Target, a DUF488 domain-containing protein: MQIEKTVYDKRSTSDGKRILAMRLWPRGVRKESIDLWLKDVGTNRELIKDWKAGNVTRAQYEKRYNIDMKGELQRKLVKEIADYARAGPITLLCSCKDPNTCHRSLLKTLVEAEL

Starting nanobody, numbered sequentially along its chain: QVQLVESGGGLVQAGGSLRLSCAASGFPVRFYNMAWFRRAPGKEREFVAYIRGPRGIKEYTDSVKGRFTISRDHAKNTVSLQMNSLRPEDTAVYYCAKSFTITPDDVDYWGQGTRVTVSA

Folding the sequences together gives this model.
């Protein structure tokens, strides 16, 4: 399972299933570049707004994201991602340039706990 | 080439049953999210049923819960919709879809549709 690519990076065979983990479909992304869209494991809009405005630290962002992922639907989706990861290579995508500024590393940890 | 071909539509009396089938080619249905949508006369396409994930988690619009069952067959690469206790308001063209979500705007590929008519 990799998190190194953004949604704008070209598909390669090593990507496996390309899973978009964003609440909104990003501008300029074609449907054929995405295999699966799991909206509800994306960072919620209030948290993204606070993060981009500089109103939360990384630690606060991580806490709020992880609390959000404890929702009933989110727990089911994390298990579903784990099922895909057992079936073959997967790539978790968002539009962020730096993995340290988005939820992909947190989501990877949650999915790995389900393996 | 991705292709979705529906079959099994027809005319049925209220209270009756039909089974719709969708033959998929160009991708394995087991590893993608599949849906049935319908379009009643004079209305927009609406969500009916959704099957997702390797374990086949199922979701339904409220008006069909308990009456309709979505399923898929990995060996035949098909998705089916078993429709029981049919009502006149179920009359619509039914579409199989490879869909990212339960929203028609998020459909990747549509089938051509199969007509279901439920007479009183």
């Amino acid at each position: 399972m990799q998190i190194e690519k953004t949604v704008y990076d070209k598909r390669s065979t090593s990507d496996g299933k390309r899973i978009l983990a964003m609440r909104l479909w990003p501008r300029g992304v074609r449907k054929e570049s995405i295999d699966l869209w799991l909206k509800d494991v994306g960072t919620n809009r209030e948290l993204i707004k606070d993060w981009k405005a500089g109103n939360v630290t990384r630690a606060q962002y991580e806490k709020r994201y992880n609390i959000d992922m404890k929702g009933e639907l989110q727990r089911k989706l994390v298990k579903e991602i784990a099922d895909y990861a057992r079936a073959g290579p997967i790539t978790l995508l968002c539009s962020c340039k730096d993995p340290n500024t988005c939820h992909r590393s947190l989501l990877k940890t949650l999915v790995e706990a389900e393996l | 080439q991705v292709q979705l071909v529906e079959s099994g539509g027809g005319l049925v009396q209220a209270g009756g049953s039909l089974r719709l089938s969708c033959a998929a080619s160009g991708f394995p249905v087991r590893f993608y999210n599949m849906a049935w949508f319908r379009r009643a006369p004079g209305k927009e396409r609406e969500f009916v049923a959704y099957i997702r994930g390797p374990r086949g988690i199922k979701e339904y619009t409220d008006s069909v819960k308990g009456r309709f069952t979505i399923s898929r067959d990995h060996a035949k690469n098909t998705v089916s919709l078993q429709m029981n206790s049919l009502r006149p308001e179920d009359t619509a063209v039914y579409y199989c879809a490879k869909s990212f979500t339960i929203t028609p705007d998020d459909v990747d590929y549509w089938g051509q549709g199969t007509r279901v008519t439920v007479s009183a």

All structures and binding effects here are computed, and would take experiments to confirm.

## Mutant 1

Q: What do T101G, D105F and V107A in CDR3 do to the starting nanobody?

A: They make a far poorer predicted binder. Gly101 loses threonine's packing against target Trp37 and Lys39, Ala107 loses a backbone hydrogen bond to target Lys31, and Phe105 finds no lasting partner. New contacts elsewhere, including binder Ile102 against target Leu77, apparently cannot compensate.

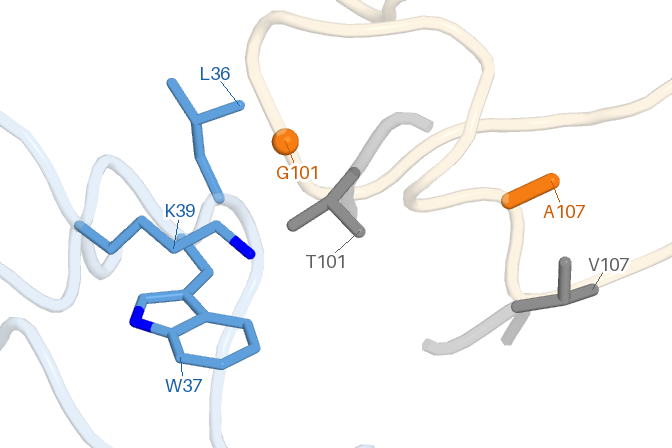
T101G and V107A with target Leu36, Trp37 and Lys39, showing old side chains in gray, new in orange and the target's in blue. Only one of the repeated predictions is pictured each time, with dashes for its possible hydrogen bonds; the text counts only contacts that most of the models share.

## Mutant 2

Q: How do G53I, P54K and R55D in CDR2 fare?

A: This is a much poorer predicted binder, with no reliable placement on the target. Binder Arg55 forms a salt bridge with target Asp83, which an aspartate would probably repel, though the other mutations may contribute.

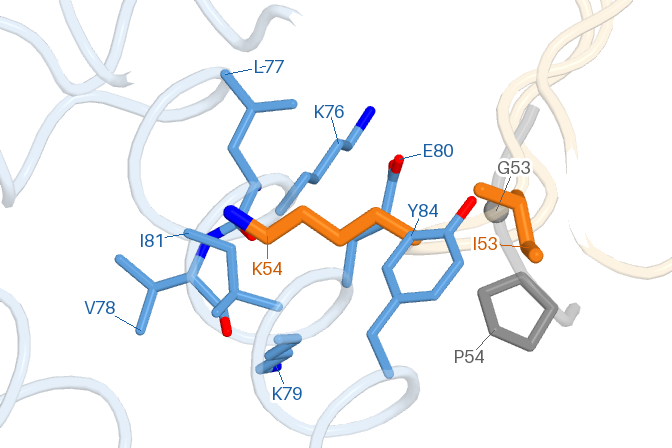
P54K and G53I overlaid on the starting pose, near target Glu80 and Tyr84.

## Mutant 3

Q: What about P54W alone?

A: It too gives a far poorer predicted binder. Binder Pro54 rests against Asp83 and Tyr84 on a target helix, while the mutant has no clear docking position. Tryptophan may be too bulky here.

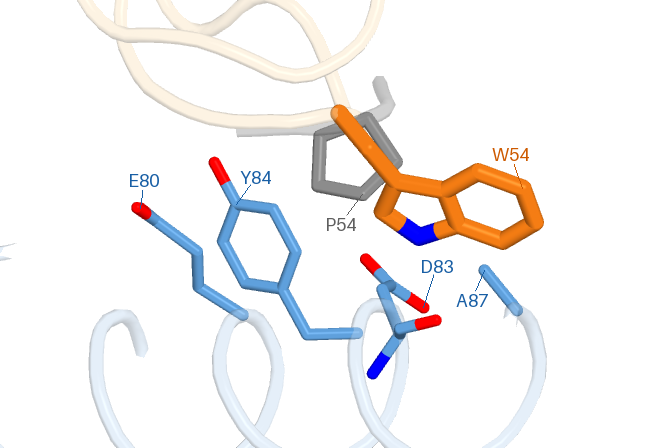
P54W overlaid on the starting pose, beside target Asp83 and Tyr84.

## Mutant 4

Q: What follows from R52V in CDR2 with D105E and D106F in CDR3?

A: A much poorer predicted binder results, its placement uncertain. Hydrophobic side chains cannot keep the salt bridges from binder Arg52 to target Glu80 and binder Asp106 to target Lys39, a likely cost.

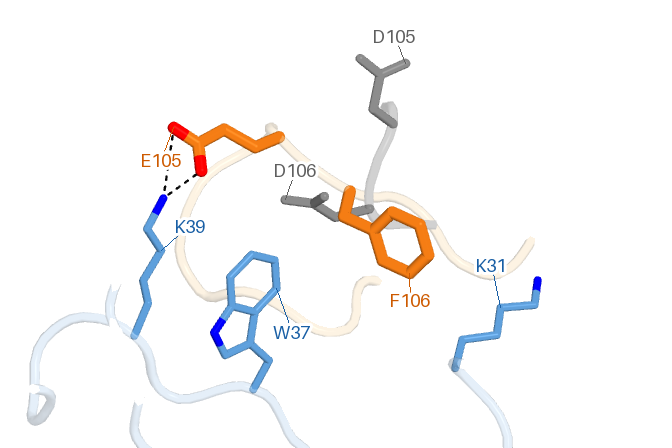
D106F and D105E with target Lys31, Trp37 and Lys39.

## Mutant 5

Q: How does the combination R52S, R55D and D105N compare?

A: It is a far poorer predicted binder than the start and cannot be docked confidently. Both arginines facing target Glu80 and Asp83 are gone, presumably spoiling the charge match.

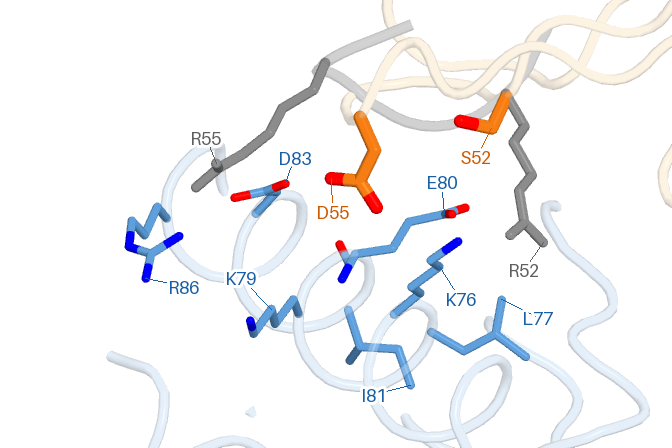
R55D and R52S on the starting pose, near target Glu80 and Asp83.

## Mutant 6

Q: What does R55W do by itself?

A: The mutant is a much poorer predicted binder, with no dependable pose. Tryptophan offers packing surface but no positive charge, suggesting that the salt bridge to target Asp83 matters.

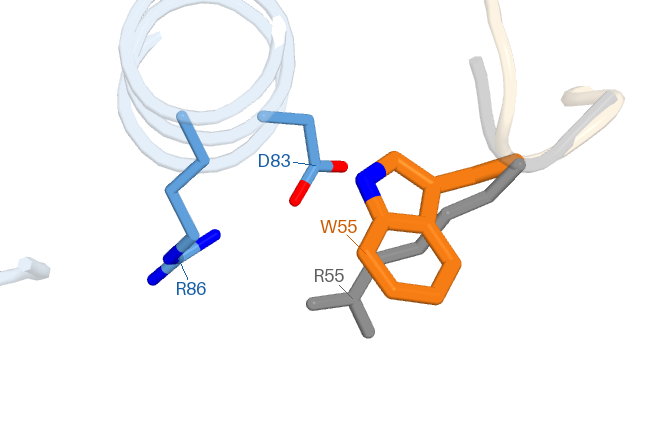
R55W on the starting pose, beside target Asp83 and Arg86.

## Mutant 7

Q: What happens with Y32W in CDR1 plus F100Y and T101W in CDR3?

A: They yield a far poorer predicted binder whose position is unresolved. Binder Phe100 nestles among target Trp25, Lys31, Ile34, Leu36 and Trp37, and binder Tyr32 hydrogen-bonds to target Asp35. Larger side chains may disturb both sites.

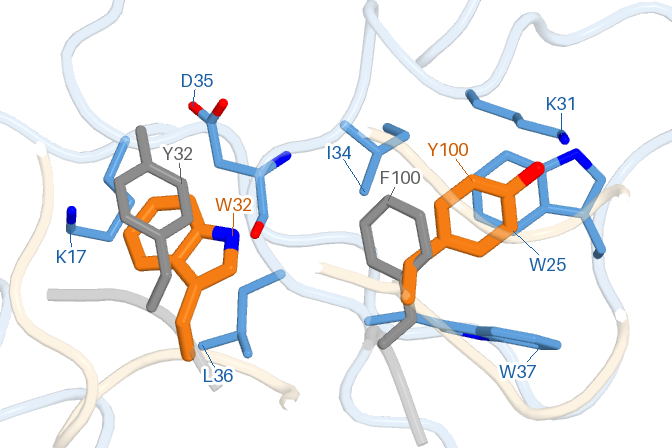
F100Y and Y32W with target Trp25, Asp35 and Trp37.

## Mutant 8

Q: And Y32H, P54W and D108N, one in each CDR?

A: Again the result is a much poorer predicted binder, without a trustworthy pose. P54W is damaging alone, so any cost of changing binder Tyr32, or Asp108, which only grazes target Lys31, is obscured.

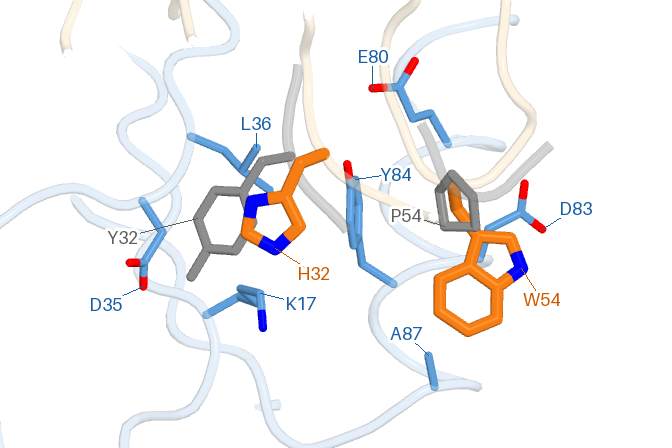
Y32H and P54W on the starting pose, near target Asp35 and Tyr84.

## Mutant 9

Q: What comes of F31Q in CDR1 with R52W and T101W?

A: This mutant is a far poorer predicted binder and docks unconvincingly. Losing the salt bridge to target Glu80 while adding two large rings could explain it.

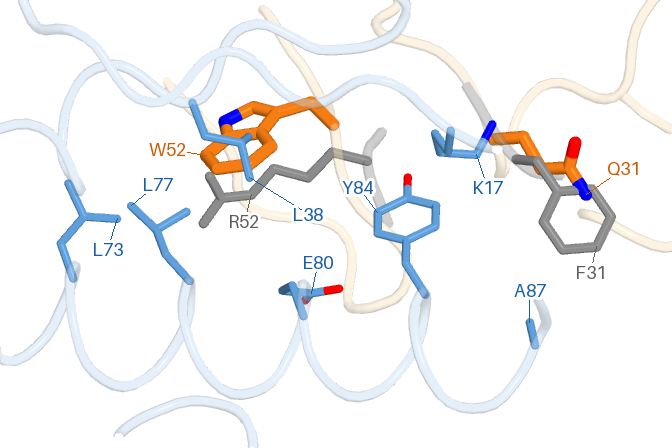
R52W and F31Q with target Lys17, Glu80 and Tyr84.

## Mutant 10

Q: What does F31M do alone?

A: It makes a better predicted binder, replacing the start as the running best. Binder Phe31 only brushes the target, whereas Met31 packs against target Lys17 and Tyr84, perhaps because a flexible chain fits where a rigid ring cannot. The gain comes despite binder Thr101 loosening from target Lys39.

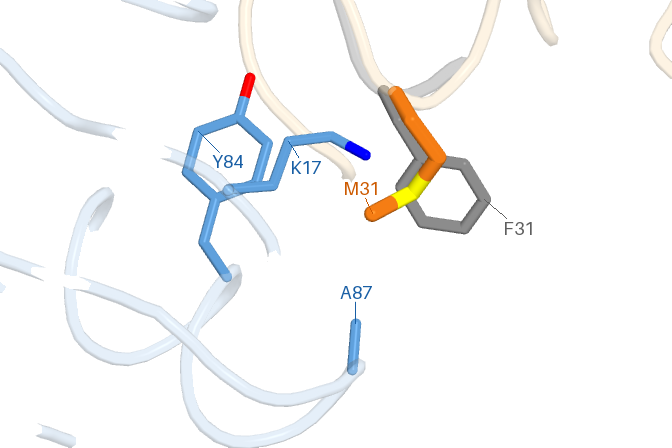
F31M with target Lys17, Tyr84 and Ala87.

## Mutant 11

Q: How do P54L and T101S fare on top of F31M?

A: The mutant is a better predicted binder, and both mutations carry forward. Like proline, binder Leu54 lies against target Asp83 and Tyr84, while Ser101 gives up a faint contact with target Trp37. These contacts do not explain the gain.

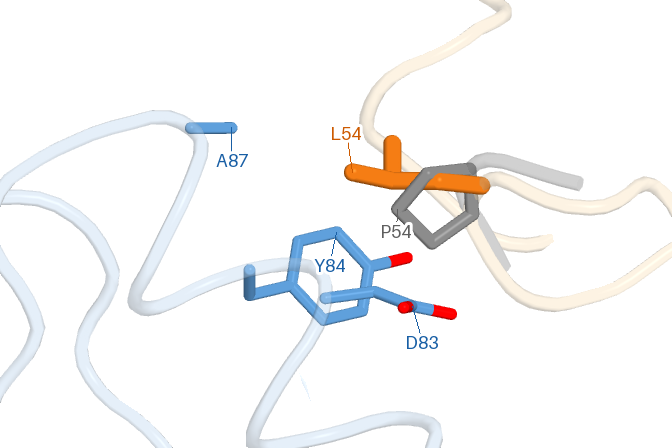
P54L with target Asp83, Tyr84 and Ala87.

## Mutant 12

Q: What about adding I57F in CDR2, with S101T and D106E?

A: Together they give a better predicted binder, the new running best. Binder Glu106 keeps aspartate's charge, its salt bridge to target Lys39 and its packing against target Trp37. Phe57 trades packing against target Glu80 for a light touch on Lys76, and binder Thr101 returns. No contact clearly accounts for the improvement.

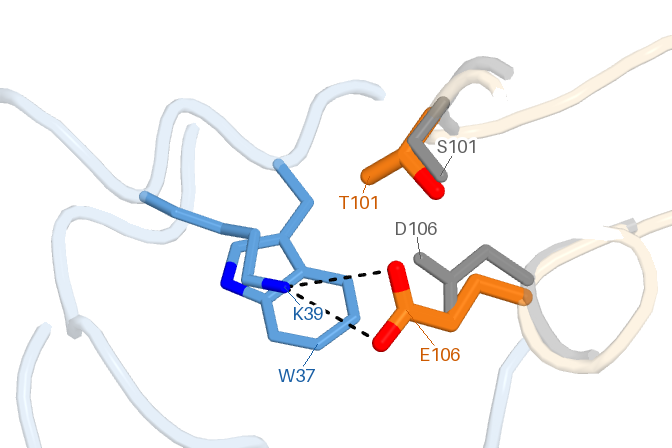
D106E and S101T with target Trp37 and Lys39.

## Mutant 13

Q: How do M31L, G53D and Y109N affect this running best?

A: They make it a far poorer predicted binder with no settled pose. Binder Gly53 sits near target Glu80, where aspartate could bring crowding and repulsion. Leucine may also disturb the packing at binder position 31, while Tyr109 in CDR3 has no stable contact to lose.

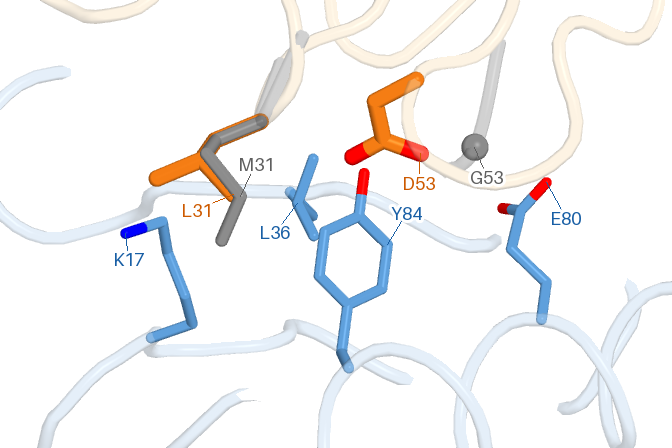
M31L and G53D on the earlier pose, near target Lys17, Glu80 and Tyr84.

## Mutant 14

Q: What is the effect of N33P in CDR1 with G53N?

A: The pair produces a much poorer predicted binder. The new side chains pack against target Leu36 and Glu80 respectively, but binder Met31 loses a backbone hydrogen bond to target Tyr84, and binder Tyr32 and Arg55 lose some packing. The loops may have shifted unfavorably.

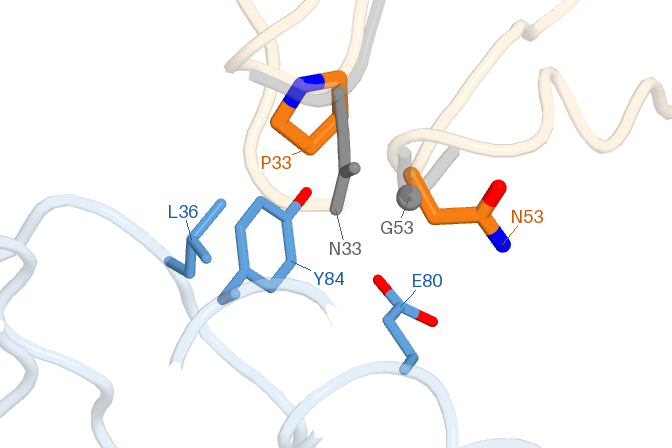
G53N and N33P with target Leu36, Glu80 and Tyr84.

## Mutant 15

Q: And G53N paired with R55E?

A: That is also a far poorer predicted binder, with uncertain docking. Glutamate would put a negative charge beside target Asp83, probably turning attraction into repulsion, although G53N may share the blame.

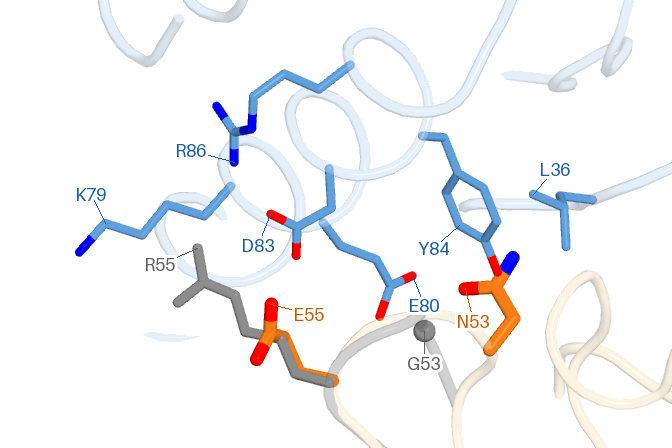
R55E and G53N on the earlier pose, near target Glu80 and Asp83.

## Mutant 16

Q: Where do Y32E, R52I and F100H lead?

A: To a much poorer predicted binder that cannot be placed reliably. Each is a plausible cause: an acid faces target Asp35, the bridge to target Glu80 disappears, and polar histidine meets a largely hydrophobic patch.

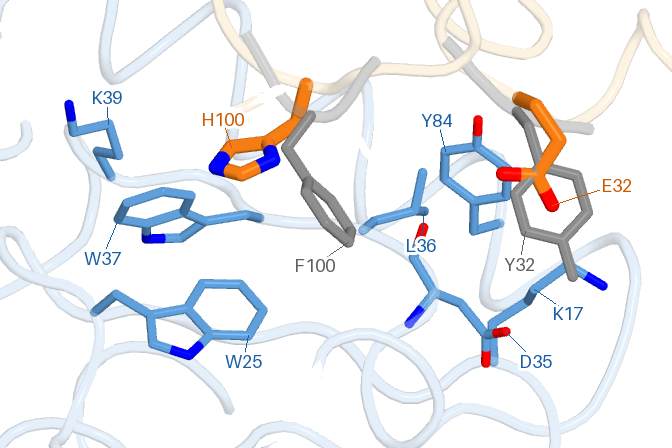
F100H and Y32E on the earlier pose, near target Trp25, Asp35 and Trp37.

## Mutant 17

Q: How do G53A, R55S and D105T perform?

A: The mutant is a far poorer predicted binder, its pose undetermined. Binder Gly53 and Asp105 only skim the target, so the lost salt bridge to target Asp83 is a natural suspect, though alanine might also crowd the loop.

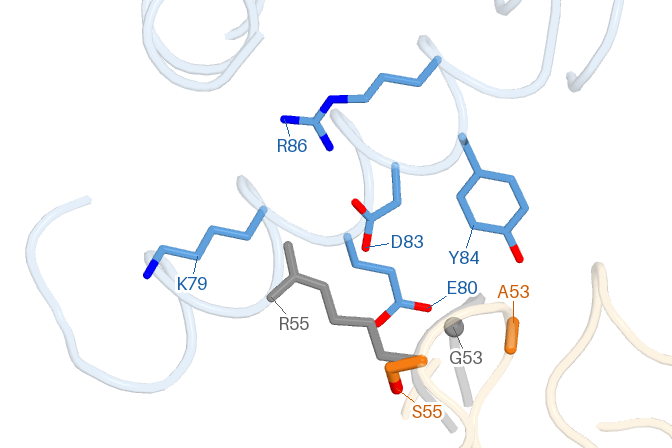
R55S and G53A with target Glu80, Asp83 and Tyr84.

## Mutant 18

Q: What happens with G53V, R55Y and F100Y?

A: A much poorer predicted binder emerges, lacking a credible pose. CDR2 loses both glycine's flexibility and a positive charge, and the added hydroxyl at binder position 100 may suit its mostly nonpolar surroundings badly.

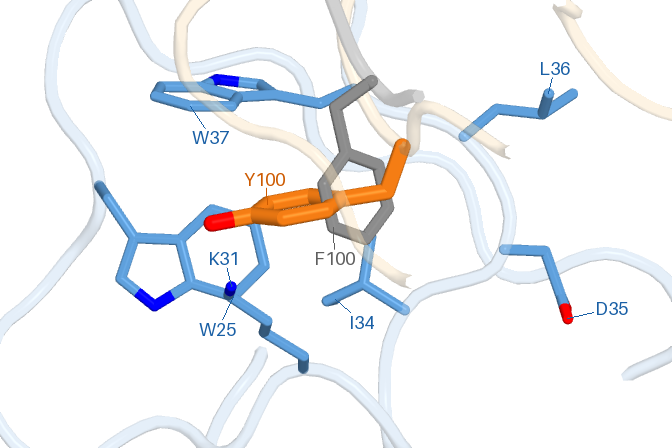
F100Y on the earlier pose, among target Trp25, Ile34 and Trp37.

## Mutant 19

Q: What do M31F, T101S and V107A do together?

A: They give a far poorer predicted binder. Binder Phe31 loses methionine's packing, Ala107 loses the backbone bond to target Lys31, and Tyr32 loses its hydrogen bond to target Asp35. Binder Ser101 and Ile102 gain packing, but the rearrangement resembles that of mutant 1, which shares Phe31 and Ala107, suggesting a similar unfavorable shift.

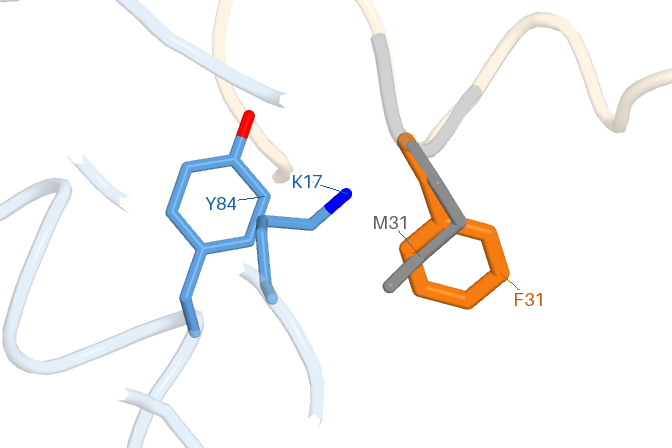
M31F with target Lys17 and Tyr84.

## What the predictions favor

The overall best is mutant 12, a far better predicted binder than the start, carrying F31M, P54L, I57F and D106E: QVQLVESGGGLVQAGGSLRLSCAASGFPVRMYNMAWFRRAPGKEREFVAYIRGLRGFKEYTDSVKGRFTISRDHAKNTVSLQMNSLRPEDTAVYYCAKSFTITPDEVDYWGQGTRVTVSA

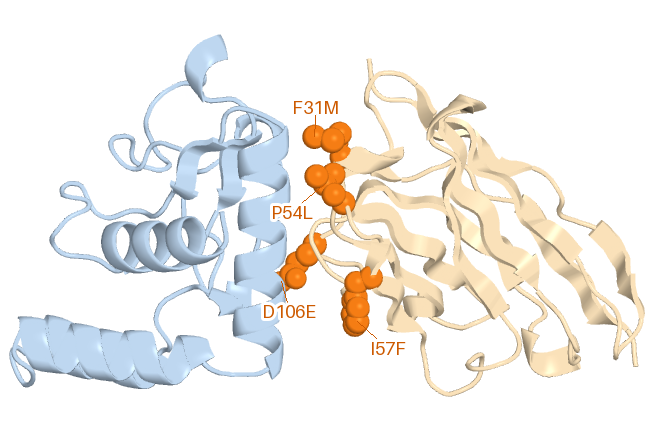
The final complex, with the target pale blue, the binder pale orange and side chains that differ from the start as orange spheres.

The predictions favor matched charges: binder Arg52 and Arg55 opposite target Glu80 and Asp83, and an acid at binder position 106 opposite target Lys39.

For packing, they favor binder Phe100 in the patch around target Trp25 and Trp37, flexible Met31 against target Lys17 and Tyr84, and a moderately sized nonpolar residue such as Leu54 against the target helix. Hydrogen bonds from binder Tyr32 to target Asp35, and from the binder's Val107 backbone to target Lys31, complete the interface.

The clearest things to avoid are tryptophans at binder positions 54 and 55. Replacing Gly53, Tyr32 or Phe100, shortening Val107, or removing the charge at 52 or 106 also looks unfavorable for the binder, though that evidence comes only from combined mutations.